Fitting an antibody to a nuclear receptor domain

An isoleucine on a loop near the target's N-terminus meets both chains of the starting antibody Fv. The target is a nuclear receptor domain-containing protein from Protostomia. All structures and outcomes here are computed at the interface, not measured.

Target: MPRQSSEKICRVCGDIATGNHYGVTSCDGCRGFFKRSIRRNLNYKCKESNACPVDIARRNQCQACRFRRCLAVQMNRNGFLFVI

Starting Fv: VH: EVQLVQSGAEVKKPGESLNISCKASGYSFTSHLIAWVRQLPGKGLEWMGIILPRKSAIRYSPSFQGQVTISADKSISTAYLQWRSLKASDSAVYYCARTKGGPVTIDLWGRGTLVTVSS VL: QSVLTQPPSVSGAPGQRVTISCAGSSSDINDFAYFYWYQQLPGTAPKLLIYGNKPPDSGVPDRFSGSKSGTSASLAITGLQAEDEADYYCQSEDLSSDDYGVFGTGTKVTVL

Predicted complex (target, then binder):
């Protein structure tokens, strides 16, 4: 049956979303990635031109670009701001 | 070669149904989203919706929800845009497109399908 | 519904530099948003021109470049050539609606 829900596609990478995570419809992969990134306070650097594709096939190829997409779609960590 | 091949131009009357197709080749159909984009005569590009064929997960623009049906048949690597009952205001070029970086950007466009609806 | 506003037209003489602005509201676009640009030559499908402020691959001349300032973006064409006469559309994330992405209103570039 065709899906009718508007909340099934991850705004970060386009994979199947499992719900609203950090304020954004997102897949479990991007949820876990964002959680680890802010918990570990990681500073990723892109080795290319800061424009690596972040889709289902390539989202693991550049952490910096994946994190930037998370921020671009307003994934929000109130605890991150609270911790700073 | 990597391409999206759209079905040919259509001349229809108001009230008729229509199913236009977009066949993908040269890449993994189930690993990318397909977007549909409308372009009214002399006007700009309008995002209609996207589908992830692997799970038939669909997201419609609110402006097009209930107006069209987006679907895919992954066994033949084909996406579809369907109308139950066409209106003269549906006259446009319809593009299918493959997304590149998440659900937004498009790196591969079909040539478009011209749909003309006239009484 | 979100709108990315572009000037309807821009013109320049061969060899000159032209710029096309793309402005969104601050409530719809954040500082981390990517902007994308498409070129549509007359009678053809659009083509991806700029991904994240730079051409995405070979085949797009270096004279095309993108830039971003806050919630606005700009496409620059240096060394303007006759074949650059086309319609240009920006695109970005649409944070205020379910469309996921929004196209700009479009700009026709005319080469004088």
């Amino acid at each position: 049956m065709p899906r009718q829900s508007s909340e099934k596609i991850c705004r970060v990478c386009g994979d199947i979303a499992t719900g609203n995570h950090y304020g954004v419809t997102s897949c479990d992969g991007c949820r876990g990635f964002f959680k680890r990134s802010i918990r570990r306070n990681l500073n990723y650097k892109c080795k290319e031109s800061n424009a690596c594709p972040v889709d289902i096939a390539r989202r693991n190829q550049c952490q910096a670009c994946r994190f930037r997409r998370c921020l671009a779609v307003q994934m929000n960590r109130n605890g991150f701001l609270f911790v700073i | 070669e990597v391409q999206l091949v759209q079905s040919g131009a259509e001349v229809k009357k108001p009230g008729e149904s229509l199913n236009i197709s977009c066949k993908a080749s040269g890449y993994s159909f189930t690993s990318h989203l397909i977007a549909w984009v409308r372009q009214l005569p002399g006007k700009g590009l309008e995002w209609m919706g996207i589908i992830l064929p692997r799970k038939s997960a669909i997201r419609y623009s609110p402006s097009f929800q209930g107006q069209v049906t987006i679907s895919a048949d992954k066994s033949i690597s084909t996406a579809y845009l369907q109308w139950r009952s066409l209106k003269a205001s549906d006259s446009a070029v319809y593009y299918c497109a493959r997304t590149k970086g998440g659900p937004v950007t498009i790196d591969l466009w079909g040539r478009g399908t011209l749909v003309t609806v006239s009484s | 519904q979100s709108v990315l506003t572009q000037p309807p037209s821009v013109s320049g003489a061969p060899g000159q530099r032209v710029t096309i602005s793309c402005a969104g509201s601050s409530s719809d676009i954040n500082d981390f948003a990517y902007f994308y640009w498409y070129q549509q030559l007359p009678g053809t499908a659009p083509k991806l021109l700029i991904y994240g402020n730079k051409p995405p691959d070979s085949g797009v001349p270096d004279r095309f470049s993108g830039s971003k300032s806050g919630t606005s973006a700009s496409l620059a064409i240096t060394g303007l050539q006759a074949e650059d006469e086309a319609d240009y559309y920006c695109q970005s994330e649409d944070l205020s609606s379910d469309d996921y992405g929004v196209f700009g209103t479009g700009t026709k570039v005319t080469v004088l």

Antibody residues carry H: or L: for heavy or light chain, numbered sequentially along each; target residues have no prefix. The isoleucine is I9, and the site extends across neighbouring loops to a helix bearing R68 and R69. Each variant is compared with the working design, the best so far.

The first variant combines L:F32Y, L:E93D and L:D99S. In CDR-L1, L:F32 lies against L71 and A72, its backbone bonded to R68. In CDR-L3, L:E93 forms a salt bridge with R69, while L:D99 has no steady partner. The set is predicted to strengthen binding and becomes the working design. The tyrosine keeps the old contacts, reaches I84 and hydrogen-bonds to the F82 backbone; the shorter aspartate keeps the bridge, and L:S99 grazes R11. The tyrosine's added reach may help, though no mutation is tested alone.

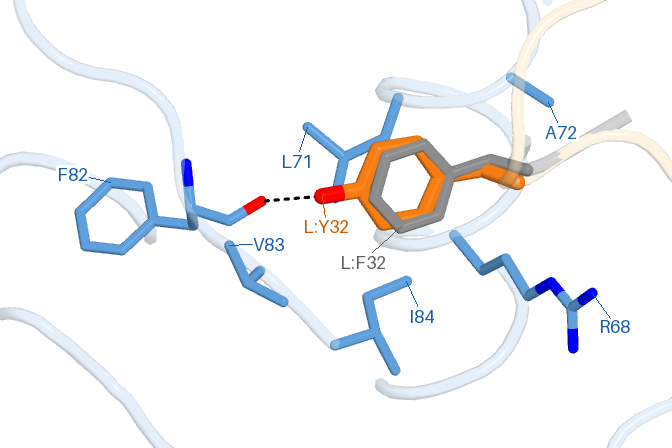
L:F32Y beside R68, L71, A72, F82 and I84, with the old side chain gray, the new one orange and target residues blue. Only one of the repeated predictions is pictured each time, with dashes for its possible hydrogen bonds; the text follows the consensus of the predictions, so the two can differ.

Next come H:S56N, H:I58L and L:D28N. In CDR-H2, H:S56 brushes S5 and H:I58 brushes E7 and I9; L:D28 has no lasting contact. Predicted binding strengthens, and all three join the working design. H:N56 still brushes S5, H:L58 skims more of the N-terminal loop, and L:N28 grazes Q74. These faint contacts explain little, but L:Y34 also gains a hydrogen bond to R68, and L:K68 no longer sits near that like charge.

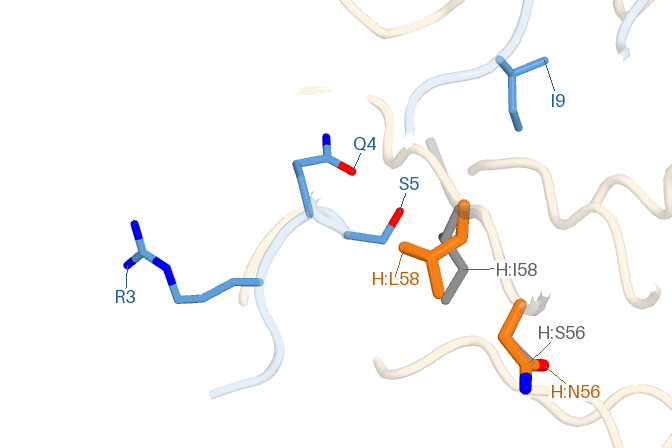
H:I58L and H:S56N with R3, Q4, S5 and I9.

H:L33N and H:I50R replace side chains resting on I9, with H:L33 also covering G14, while L:D93S changes the partner of R69. Together they are predicted to weaken binding greatly. H:N33 bonds to the G14 backbone but leaves I9, H:R50 puts a charged side chain against that isoleucine, and L:S93 cannot form a salt bridge. Lost hydrophobic cover and lost charge pairing are both plausible causes.

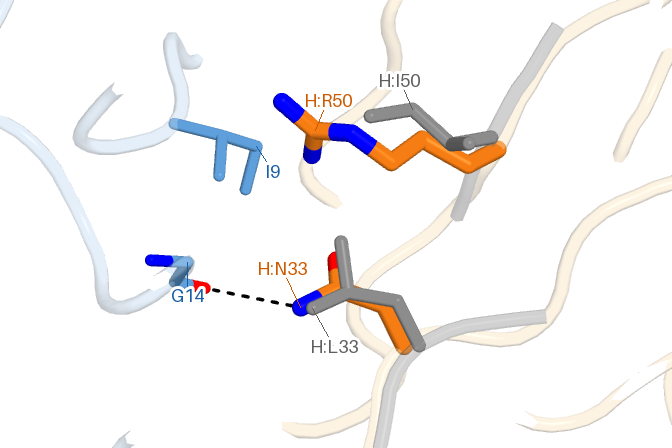
H:L33N and H:I50R with I9 and G14.

Another variant carries H:G102Y, L:Y32V and L:Y34W. H:G102 in CDR-H3 pairs backbones with V54, L:Y32 lies along the helix, and L:Y34 hydrogen-bonds to R68 and the N50 backbone. The prediction is much weaker binding. H:Y102 keeps the pairing and reaches R69, but the valine loses L71 and the bond to R68, and the tryptophan packs without either of L:Y34's hydrogen bonds. Extra bulk apparently cannot replace that fit.

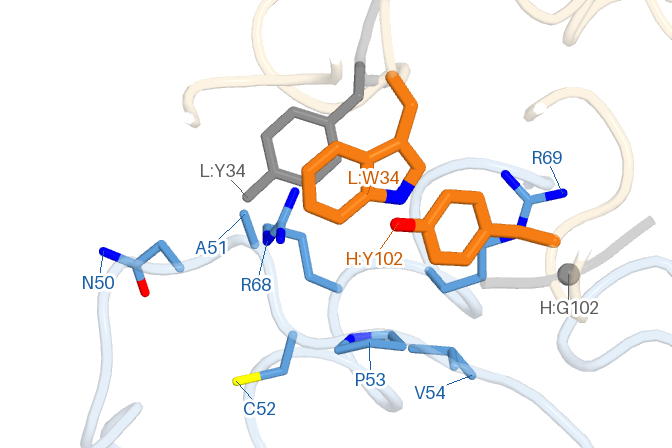
H:G102Y and L:Y34W with N50, A51, V54, R68 and R69.

H:S31L and L:N28Q alter residues that graze I56 and Q74, respectively. They come with H:R59H, whose arginine rests on Q4 and the like-charged K8 and bonds to the S5 backbone. Predicted binding is essentially unchanged, and the working design stays. H:L31 still grazes I56, L:Q28 loses touch, and H:H59 only brushes I9. Relief of repulsion and a new backbone bond from H:L58 to E7 may offset the losses.

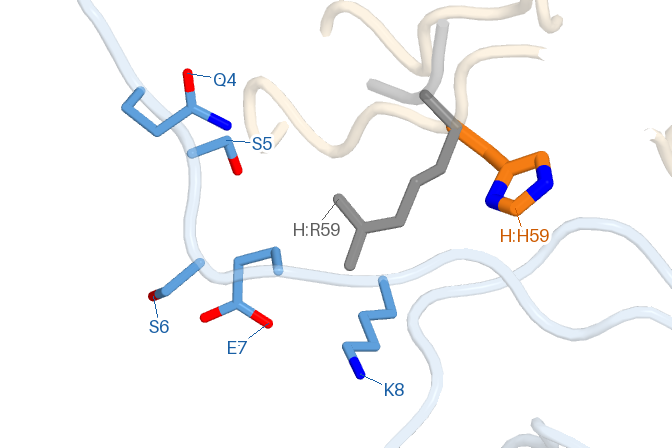
H:R59H with the loop from Q4 to K8.

In the variant with H:L33A, H:K55T and L:D98N, the original residues touch I9 and G14, lean on I16, and skim Q4 and R11, respectively. Binding is predicted to weaken sharply. Threonine still meets I16, but H:A33 and L:N98 make no steady contact. Alanine is probably too short to cover I9, and removing an acid near R11 could add to the cost.

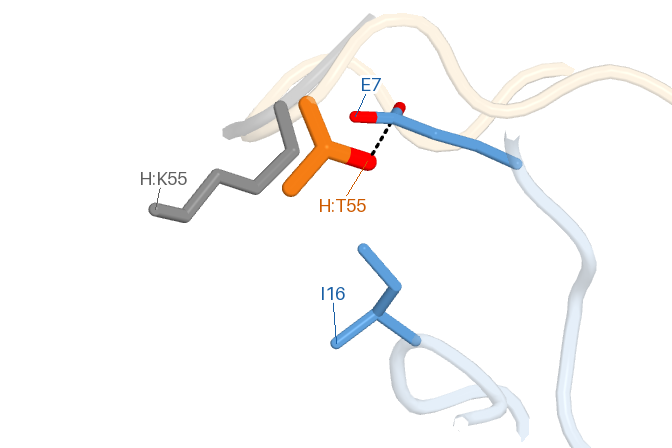
H:K55T with E7 and I16.

H:L58P and L:N28G change lightly engaged positions, whereas the accompanying L:Y100V replaces a CDR-L3 ring that lies against I9 and R11 and bonds to the I9 backbone. This combination is predicted to weaken binding. The proline and glycine make only glancing contacts, and L:V100 offers just a backbone bond to R11. H:I50 also leaves I9, so poorer burial of that residue is a likely contributor.

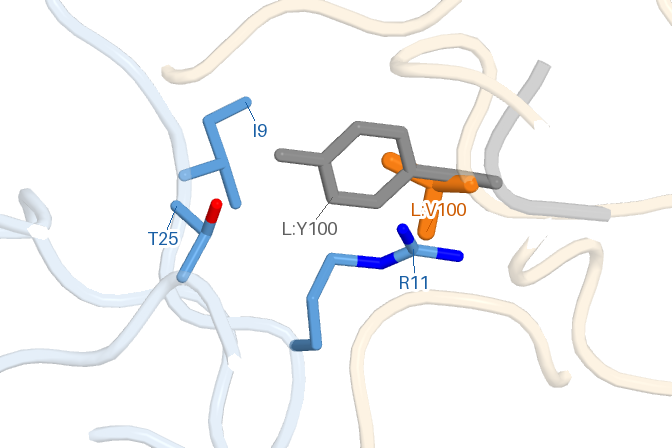
L:Y100V with I9, R11 and T25.

H:L33F, H:R59Y and L:Y100E together alter the leucine over I9 and G14, the arginine along Q4 to K8, and the tyrosine over I9 and R11. Modelled binding weakens severely. No reliable bound arrangement emerges, so there are no new contacts to interpret. Crowding by phenylalanine or a charge beside I9 are only guesses at the cause.

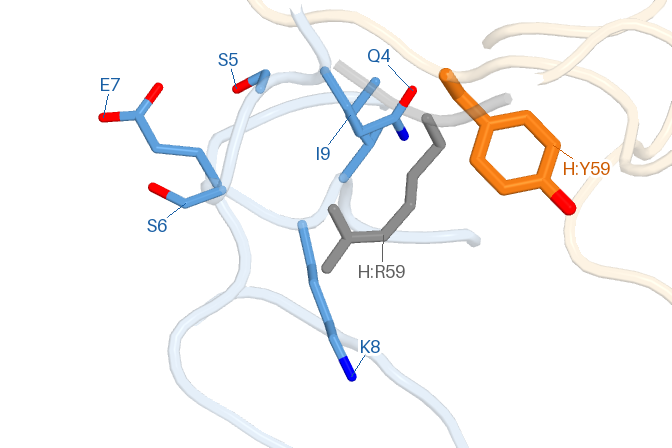
H:R59Y with target residues Q4 to I9.

Next are H:L52W, H:L58G and H:G101W. H:L52 nestles against D15, I16 and I56, H:L58 skims the N-terminal loop, and the H:G101 backbone bonds to D55. A large weakening of binding is predicted. H:W52 keeps I16 and I56 but leaves D15, which also loses its salt bridge with H:R54. H:W101 rests on P53 without the D55 bond, and H:G58 makes little contact. The large rings may push neighbouring polar groups apart.

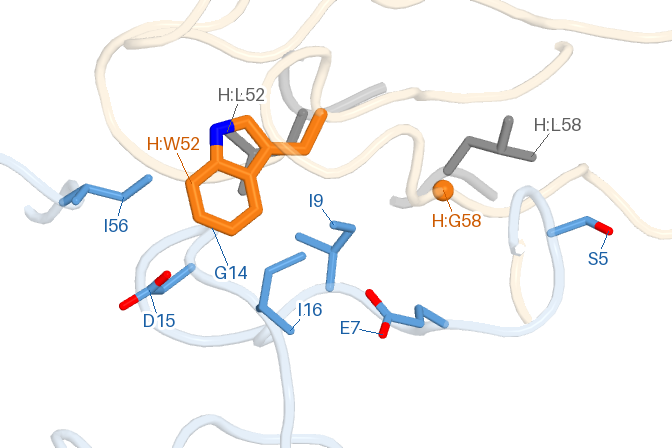
H:L52W and H:L58G with S5, E7, D15, I16 and I56.

H:A57Q, H:L58Y and L:L95Q replace an alanine against E7, the leucine skimming beside it, and a CDR-L3 leucine spanning R11, V73 and Q74. The variant is predicted to bind more weakly. Yet H:Q57 bonds to S6 and meets I9, H:Y58 lies on Q4 and S6, and L:Q95 bonds to Q74. Those gains may not repay position 95's lost contact with R11 and the broken bond between H:G101 and D55.

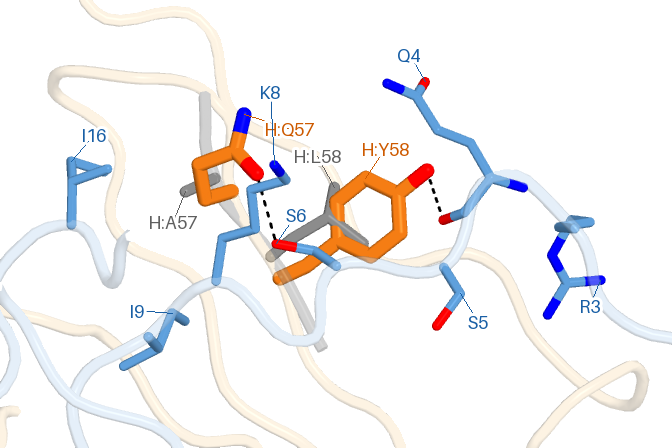
H:L58Y and H:A57Q with Q4, S6 and I9.

With H:R59M, L:L95I and L:Y100K, the affected contacts are those to Q4, S5 and K8, to R11, V73 and Q74, and to I9 and R11. Binding weakens in the prediction. Methionine finds I9, but the isoleucine retains only Q74, and the lysine abandons I9 while placing a positive charge beside R11. Both repulsion and reduced packing probably count against it.

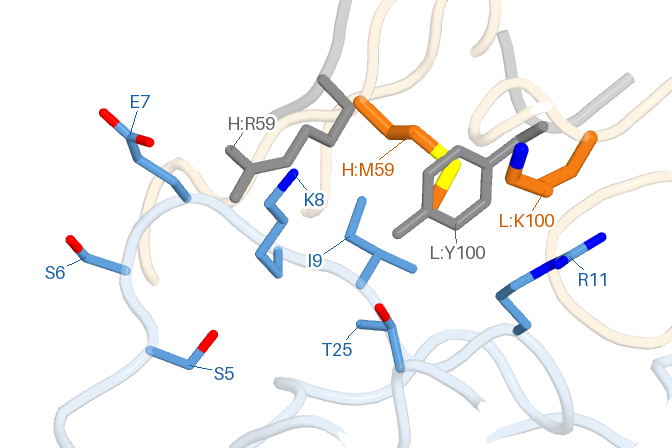
H:R59M and L:Y100K with S5, K8, I9 and R11.

H:L52P and L:L95H change the leucines at D15, I16 and I56 and at R11, V73 and Q74; L:A33L enlarges a residue grazing R68 and A72. The set is predicted to weaken binding markedly. L:L33 settles against A72, but the proline trades D15 and I56 for I9, and the histidine holds only Q74. Neither ring seems able to span its patch as leucine does.

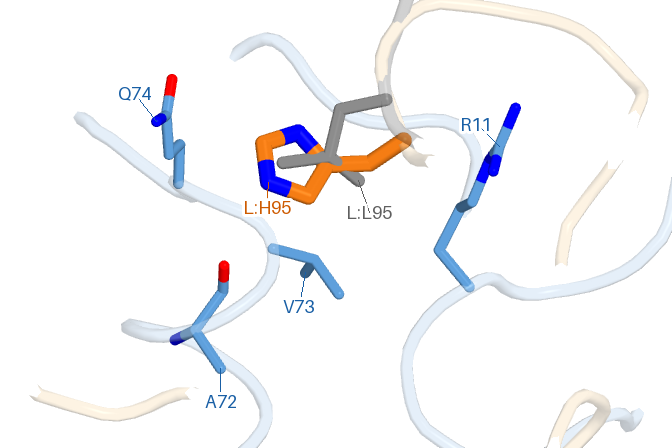
L:L95H with R11, V73 and Q74.

The following variant combines H:G101N, at the backbone bond to D55, with L:A33I near R68 and A72 and L:Y51F, a framework position against A51. Weaker binding is predicted. The isoleucine meets A72 and the phenylalanine extends to C52 and P53, but H:N101 bonds to the V54 backbone instead of D55. H:P103 leaves G14 and H:I50 leaves I9, suggesting a costly shift of the heavy chain.

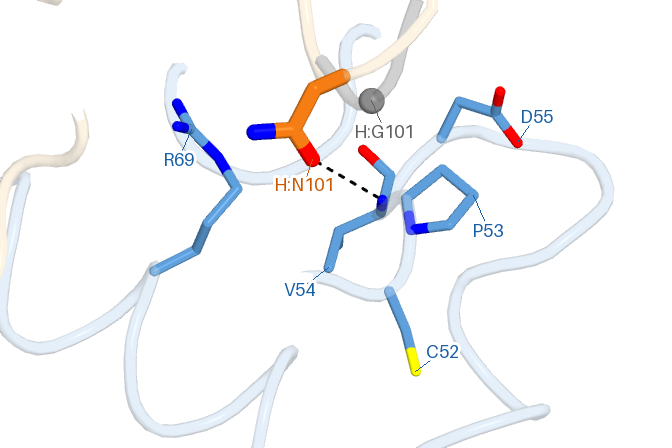
H:G101N with V54, D55 and R69.

H:S31D changes the serine grazing I56, L:Y32F restores the original ring on the helix, and L:Y100Q replaces the tyrosine over I9 and R11. These are predicted to weaken binding. H:D31 finds no partner, while L:F32 keeps the helix contacts and touches I84. L:Q100 bonds to the R11 backbone but leaves I9, making it the likelier source of the loss.

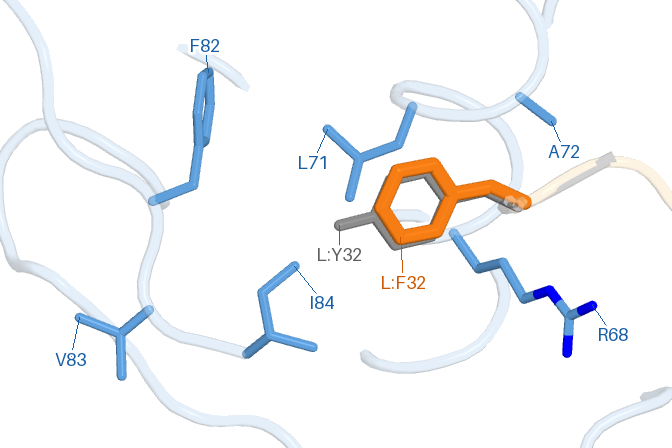
L:Y32F with R68, L71, A72 and I84.

L:A33K, L:Y34L and L:L95F alter the light touch on R68 and A72, the hydrogen bonds to N50 and R68, and the span across R11, V73 and Q74. Computed binding weakens. The lysine only brushes A72, L:L34 meets A51 without hydrogen bonding, and phenylalanine keeps just Q74. Shape may therefore matter as much as hydrophobicity at position 95.

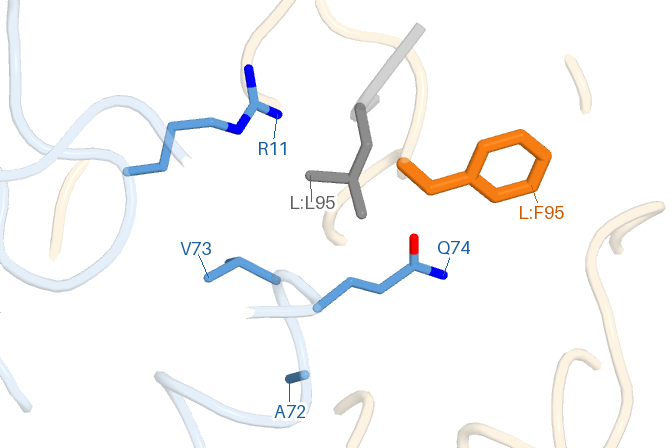
L:L95F with R11, V73 and Q74.

H:A57V, H:L58I and L:Y34N replace the alanine at E7, the leucine skimming the N-terminal loop, and the tyrosine bonded to N50 and R68. Binding is predicted to stay about level, so the working design is retained. Valine spreads across E7, K8, I9 and I16, while H:I58 loses touch and L:N34 only grazes its neighbours. The added packing may compensate, and L:Y34 is evidently replaceable in this setting.

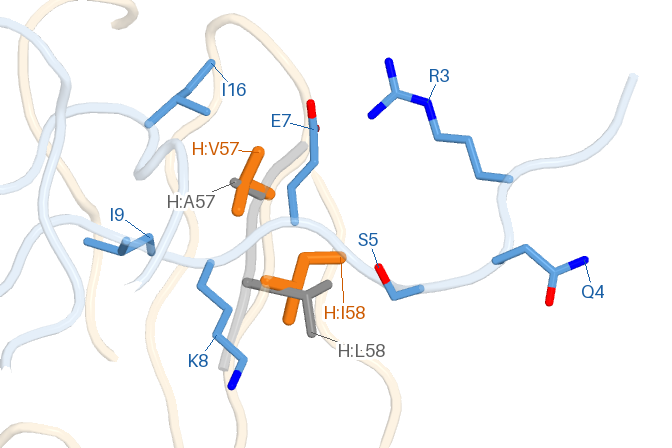
H:A57V and H:L58I with E7, K8, I9 and I16.

The best design overall comes from the second variant. It carries H:S56N, H:I58L, L:D28N, L:F32Y, L:E93D and L:D99S, has a confidently modelled interface, and is predicted to bind much more strongly than the start.

Final Fv: VH: EVQLVQSGAEVKKPGESLNISCKASGYSFTSHLIAWVRQLPGKGLEWMGIILPRKNALRYSPSFQGQVTISADKSISTAYLQWRSLKASDSAVYYCARTKGGPVTIDLWGRGTLVTVSS VL: QSVLTQPPSVSGAPGQRVTISCAGSSSNINDYAYFYWYQQLPGTAPKLLIYGNKPPDSGVPDRFSGSKSGTSASLAITGLQAEDEADYYCQSDDLSSDSYGVFGTGTKVTVL

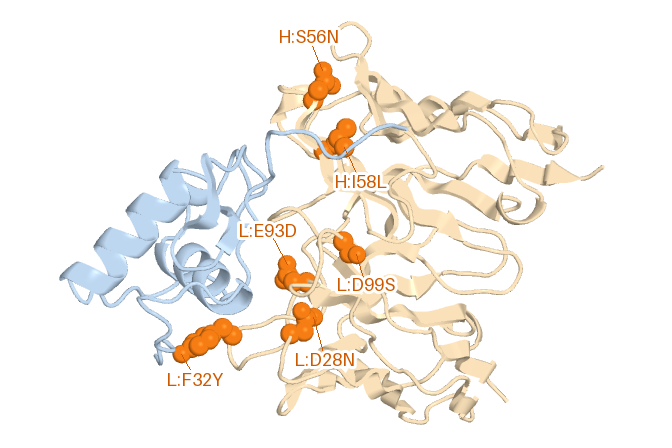
The final complex, with the target pale blue, the antibody pale orange and side chains that differ from the start as orange spheres.

Bearing in mind that mutations always come in groups, the predictions favor hydrophobic cover for I9 from H:L33, H:I50 and L:Y100, leucine at H:52 against D15, I16 and I56, and leucine at L:95 across R11, V73 and Q74. They favor glycines at H:101 and H:102 for backbone bonds to D55 and V54, an aromatic ring at L:32 on the helix, and complementary charges, with H:R54 facing D15 and an acid at L:93 facing R69. Positions H:57 to H:59 look more tolerant. They argue against shrinking or charging the side chains around I9, placing positive charge beside R11, and adding bulk that disturbs the existing hydrogen bonds.